# Fitting two helices to a thioredoxin-like protein

How can a helical binder grip a surface made mostly of loops? This site, on a thioredoxin-like fold domain-containing protein from Alphaproteobacteria, presents aromatic rings, exposed backbone and a few charges, so a partner must combine greasy packing with well-placed polar groups.

Target sequence: MGNFLKSASLSIILLFSVATSQAAELLMFEHVGCVVCKKFKAEMLPKYLTSKYAKEMPIRSIVAGDDAAYEGITLKSYPFYYSPTFILVEDNKELVRIRGFGGEELFWQQIANIYANHKHKFKS

Starting binder, 85 residues: DIERDRALHRALIAMMRALKASEDDQARLFELWKKLVNAPDGEREEYIDELRAYAEEVIRRSGKADDPEVREKAQELFDLLRRAQ

The binder's first helix meets target H31, A64, G65, Y78 and F80. Its second meets target H31, V32, G33, K38, Y81 and S83. Every swap is made in the binder, and each candidate is compared with the parent sequence, the best design so far. All structures and outcomes here are computer predictions, with nothing measured.

## E23K

Binder E23 rests against target V32 and forms a salt bridge with target K38. What does reversing its charge do?

The candidate underperforms in silico. Lysine still reaches V32, and binder D5 gains contact with target Y81, but the salt bridge is gone. Placing one positive charge near another is the likely cost.

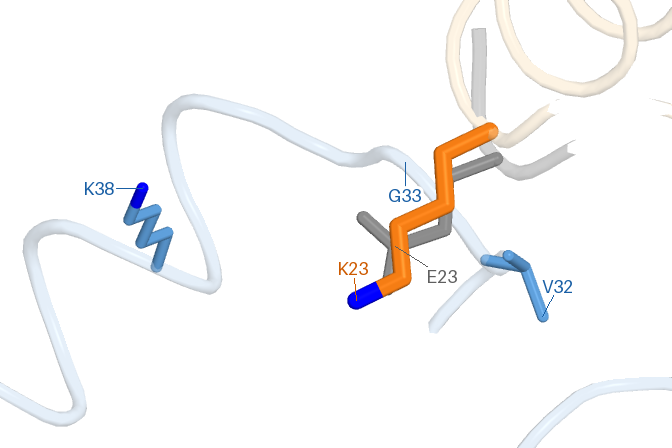
E23K beside target V32, G33 and K38, with the old side chain gray, the new one orange and target residues blue. Each close-up shows one of several predicted models, with close polar atoms joined by dashes; only those that persist from model to model count as bonds in the text.

## I13F and E23T

Binder I13 lies against target A64 and G65, while binder E23 pairs with target K38. How do an aromatic ring and a short, neutral side chain fare in their places?

The modelled interface deteriorates sharply, leaving no reliable pose. Phenylalanine may crowd the target loop, and threonine cannot form a salt bridge, but their effects cannot be separated.

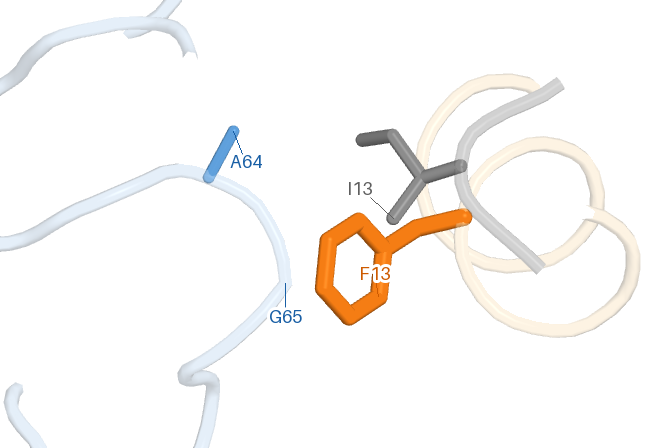
I13F beside target A64 and G65.

## H9A, R17T, F30N and K34Y

Binder H9 hydrogen-bonds to target H31 and Y78 and touches F80. Binder R17 bonds to the backbone of target G65, binder F30 contacts target H31 and S83, and binder K34 grazes target Y81. What happens when all four change?

The set is computed to be strongly unfavorable, and the model cannot place the binder with confidence. Shortening H9 and R17 plausibly removes important hydrogen bonds, though no swap is tested alone.

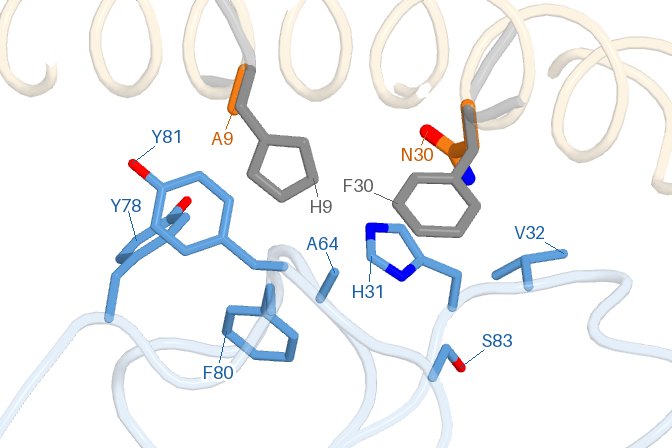
F30N and H9A overlaid on the parent's pose, near target H31, Y78, F80 and S83.

## Q26R

Binder Q26 leans on target V32. How does a longer, positively charged side chain compare?

It underperforms in silico. Arginine keeps the V32 contact and binder D5 picks up target Y81, so the contacts do not explain the decline.

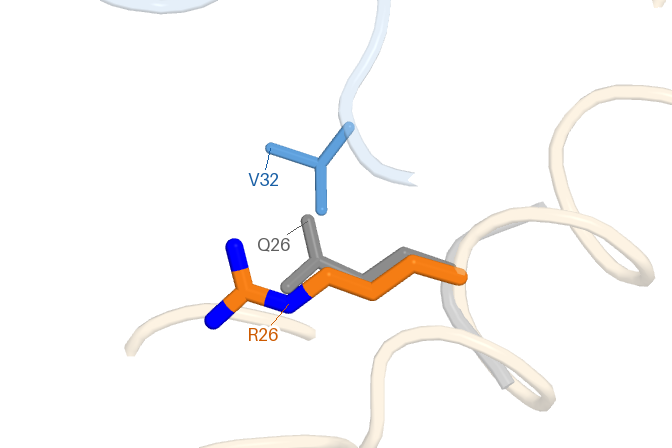
Q26R beside target V32.

## R6Y, E23L, F30M and K34V

Binder R6 lies on target Y78. On the second helix, E23 meets target V32 and K38, F30 meets target H31 and S83, and K34 brushes target Y81. What follows from trading three charges and a ring for tyrosine and aliphatic side chains?

The modelled interface deteriorates substantially. The binder shifts, its Y6 retains target Y78, and its M30 keeps only target H31. Binder N38 gains a hydrogen bond to target Y82, but the salt bridge and binder H9's packing on target H31 disappear. These losses probably outweigh the gain.

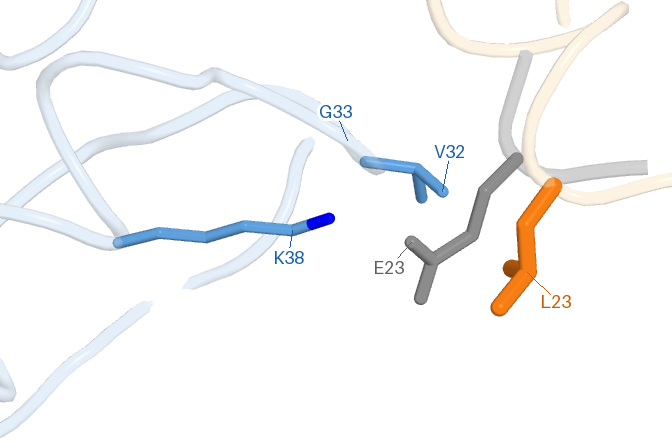
E23L beside target V32, G33 and K38.

## R6K, A27G, F30G and E31F

Binder R6 contacts target Y78, binder A27 contacts target G33, and binder F30 meets target H31 and S83. Binder E31 has no stable partner. What comes of this set, with its two glycines in a helix?

It outperforms the parent sequence in silico, and all four swaps carry forward. Binder K6 keeps target Y78, the glycines skim the target's H31–G33 loop, and binder F31 finds no lasting contact. Binder D5 now packs against and hydrogen-bonds to target Y81. Binder E23 moves from target V32 to G33, and binder H9 loses its hydrogen bond to target H31.

Glycine usually destabilizes helices, but here it may make room for the loop. The credit belongs to the set as a whole.

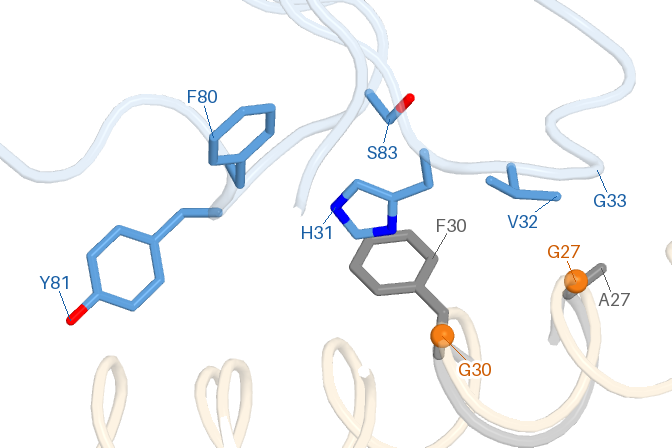
F30G and A27G beside target H31, V32 and G33.

## D24E

Binder D24 has no consistent contact with the target. Does an extra methylene matter?

The modelled interface is essentially unchanged, and the swap is not kept. Glutamate preserves the charge and also finds no partner, which probably explains the indifference.

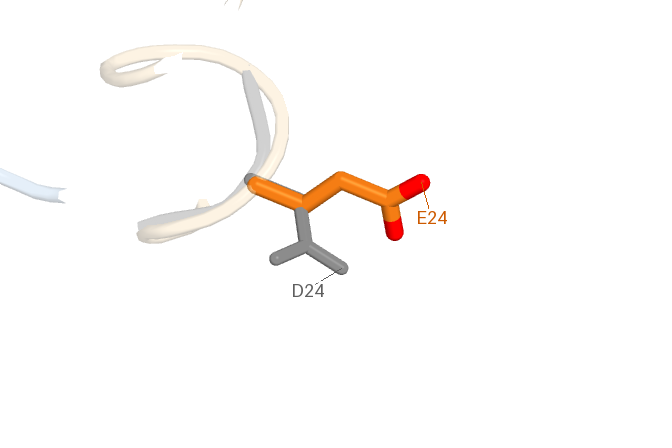
D24E, with no target residue near enough to draw.

## K6I, I13T, Q26W and N38M

Binder K6 contacts target Y78, binder I13 covers target A64 and G65, and binder Q26 touches target V32. Binder N38 grazes target Y81 and Y82. How does redistributing polar and greasy groups play out?

The combination is computed to be unfavorable. In a shifted pose, binder I6 adds target Y81, binder T13 bonds to the backbone of target G65, binder W26 adds target A64, and binder R17 forms a salt bridge with target D66. However, binder M38 has no steady partner, D5 lets go of target Y81, and H9 leaves target H31. The new contacts apparently fail to repay those lost.

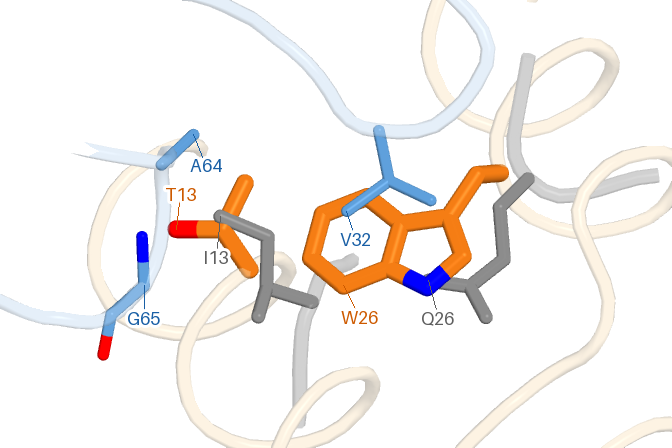
I13T and Q26W beside target V32, A64 and G65.

## I2V, I13R, E23R and W33F

Binder I2 brushes target Y81, binder I13 meets target A64 and G65, and binder E23 meets target G33 and K38. Binder W33 now spans target H31, Y78, F80 and Y81. What do two arginines and two smaller hydrophobes bring?

This candidate underperforms heavily in silico and yields no trustworthy pose. Charge in a packing position and repulsion from target K38 are plausible causes, though neither is isolated.

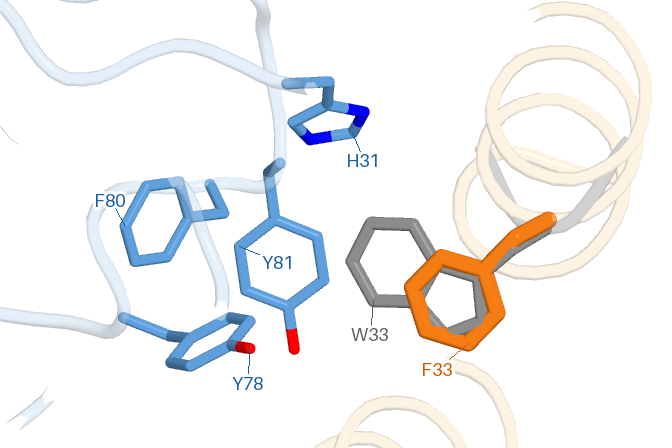
W33F overlaid on the parent's pose, beside target H31, Y78, F80 and Y81.

## F31E and W33F

Binder F31 has no regular partner, whereas binder W33 touches target H31, Y78, F80 and Y81. What happens when glutamate returns and the indole shrinks to a phenyl ring?

The modelled interface improves, and both swaps enter the parent sequence. Binder F33 contacts only target Y78, and binder E31 stays clear of the target. The contacts do not account for the gain, which could come from either swap.

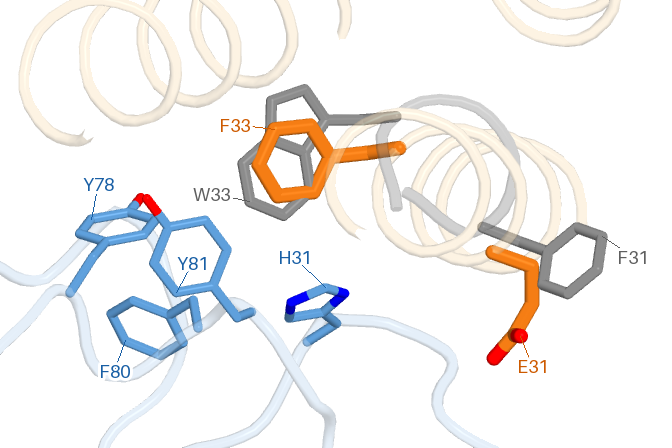
W33F and F31E, with target H31, Y78, F80 and Y81.

## I13S and Q26R

Binder I13 sits on target A64 and G65, and binder Q26 on target V32. How do serine and arginine serve here?

The pair is computed to be very unfavorable. The binder repositions, with S13 bonding to the backbone of target A64 and both new residues touching target V32. Binder H9 loses target Y78, and binder R17 loses its hydrogen bond to target G65. Isoleucine may help hold the first helix in register, although Q26R also carries a cost of its own.

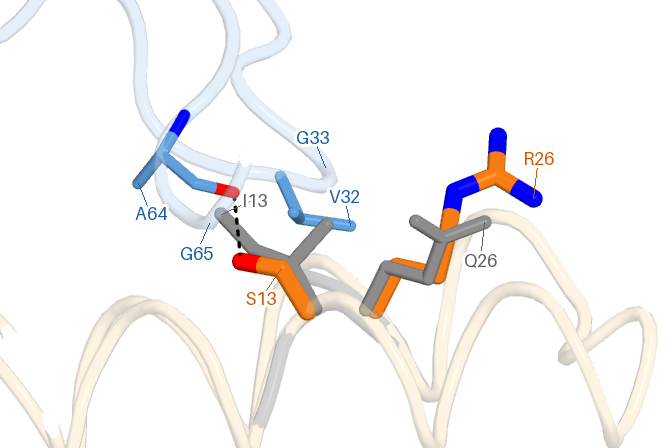
I13S and Q26R near target V32, A64 and G65, with the parent overlaid on the candidate's pose.

## Q26K and F33L

Binder Q26 contacts target V32, and binder F33 contacts target Y78. What is the effect of adding a charge and removing a ring?

The modelled interface deteriorates severely, with no dependable pose to inspect. Lysine may share arginine's drawback at position 26, or leucine may fit less well than a ring.

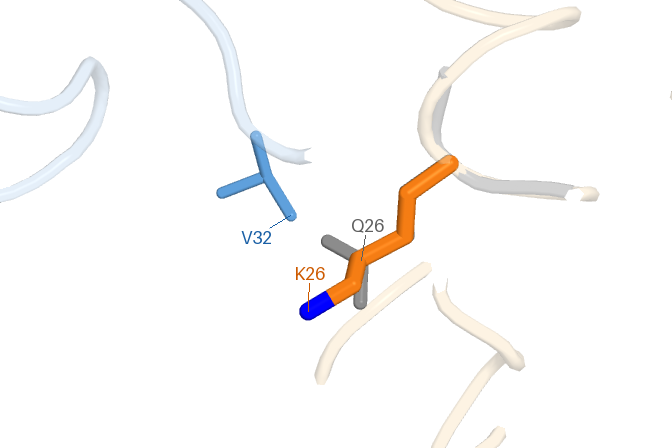
Q26K overlaid on the parent's pose, beside target V32.

## I2V, R17I, Q26E and K34H

Binder I2 skims target S77, Y78 and Y81, and binder R17 bonds to the backbone of target G65. Binder Q26 meets target V32, while binder K34 now lies against target H31 and Y82. Where do these four swaps lead?

The candidate underperforms by a wide margin in silico, and its placement is uncertain. Isoleucine cannot supply arginine's side-chain hydrogen bond, which is one possible cause among several.

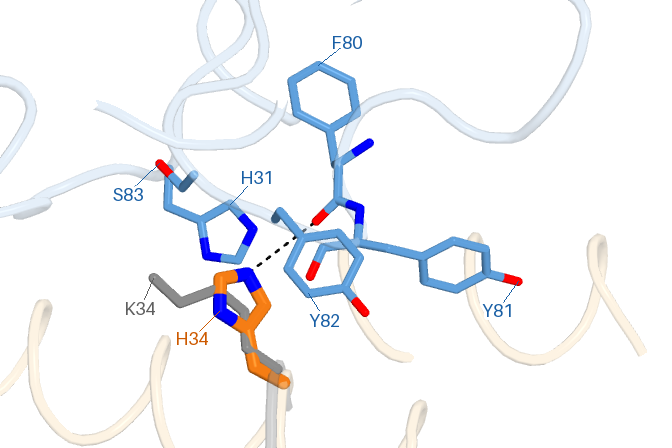
K34H near target H31, Y82 and S83.

## I13V

Binder I13 fits against target A64 and G65. How much does a single methylene count?

Removing it is computed to be strongly unfavorable. Valine touches target V32 instead. Binder I2 gains packing on target Y81, but binder F33 loses target Y78 and binder N38 loses its packing on target Y82. Isoleucine's exact size and shape seem to seat the binder, consistent with the decline of every candidate that replaces it.

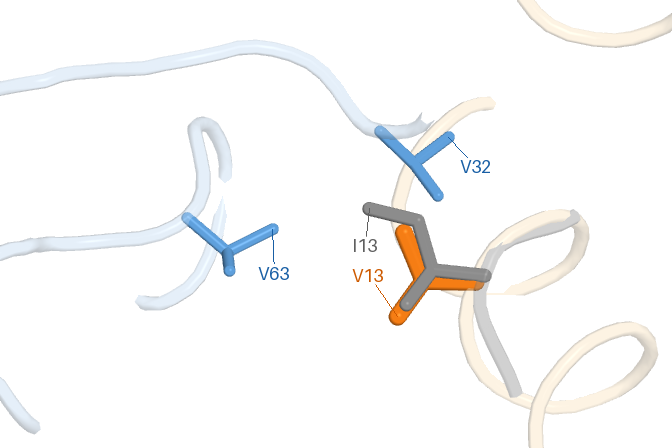
I13V near target V32 and V63, with the parent overlaid on the candidate's pose.

## K6A and E23A

Binder K6 lies along target Y78, and binder E23 contacts target G33 and K38. What happens when both become alanine?

The modelled interface deteriorates greatly. Binder A6 still touches target Y78, but binder A23 only grazes target G33. The missing salt bridge is the likeliest cause, though the shorter side chain at position 6 may contribute.

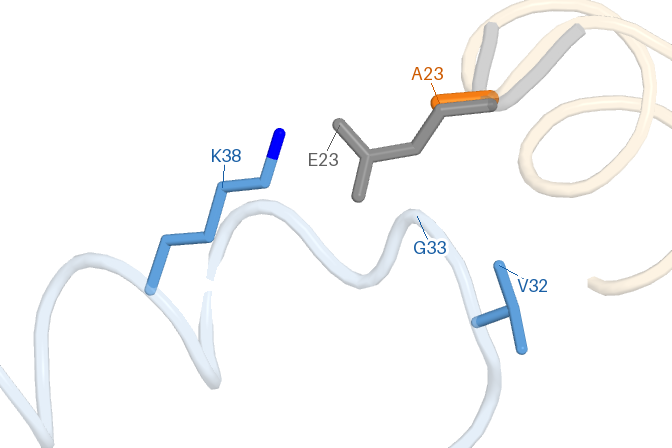
E23A beside target V32, G33 and K38.

## K34E

Binder K34 rests against target H31 and Y82. What does reversing this charge do?

The swap is computed to be favorable and is kept. Glutamate retains target Y82 and hydrogen-bonds to the backbone of target S83, probably accepting from its amide NH as lysine cannot. Binder G27 and G30 also gain hydrogen bonds through their backbones, to the backbone of target V32 and to target H31, respectively. This suggests the helix settles more snugly against the loop.

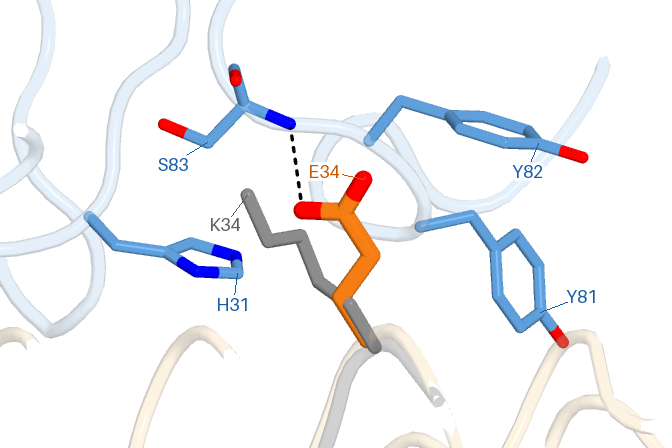
K34E near target H31, Y81, Y82 and S83.

## The resulting design

The K34E candidate is the overall best. It carries R6K, A27G, F30G, W33F and K34E, far outperforms the starting binder in silico, and has a confidently predicted interface.

Final sequence: DIERDKALHRALIAMMRALKASEDDQGRLGELFEKLVNAPDGEREEYIDELRAYAEEVIRRSGKADDPEVREKAQELFDLLRRAQ

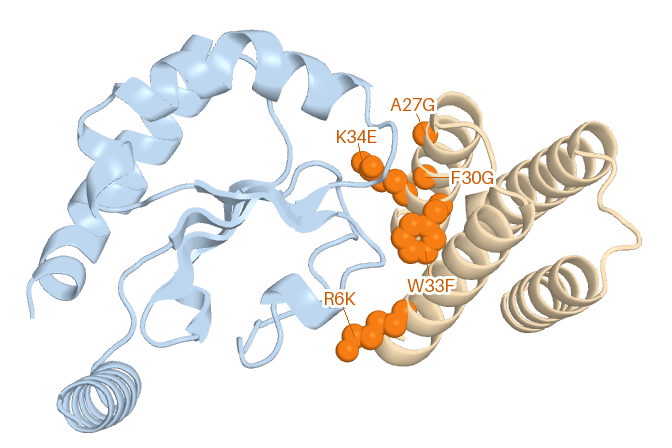
The final complex, with the target pale blue, the binder pale orange and side chains that differ from the start as orange spheres.

## What this target wants from a binder

On the first helix, the predictions favor isoleucine at position 13, against target A64 and G65. The best design surrounds it with H9 among target H31, Y78 and F80, and R17 donating a hydrogen bond to the backbone of target G65. Binder D5 and K6 engage target Y81 and Y78.

On the second helix, they favor glutamate at 23 for target K38, glutamate at 34 for the backbone of target S83, and glutamine over arginine at 26 beside target V32. Binder V37 and N38 add packing and hydrogen bonds around target Y81 and Y82. Glycines at 27 and 30 and phenylalanine at 33 also belong to the favored design, though their support comes only from combined swaps.

The predictions argue against shortening I13, removing the negative charge at 23, or placing a positive charge at 26. They also caution against trading established hydrogen bonds for extra contacts elsewhere.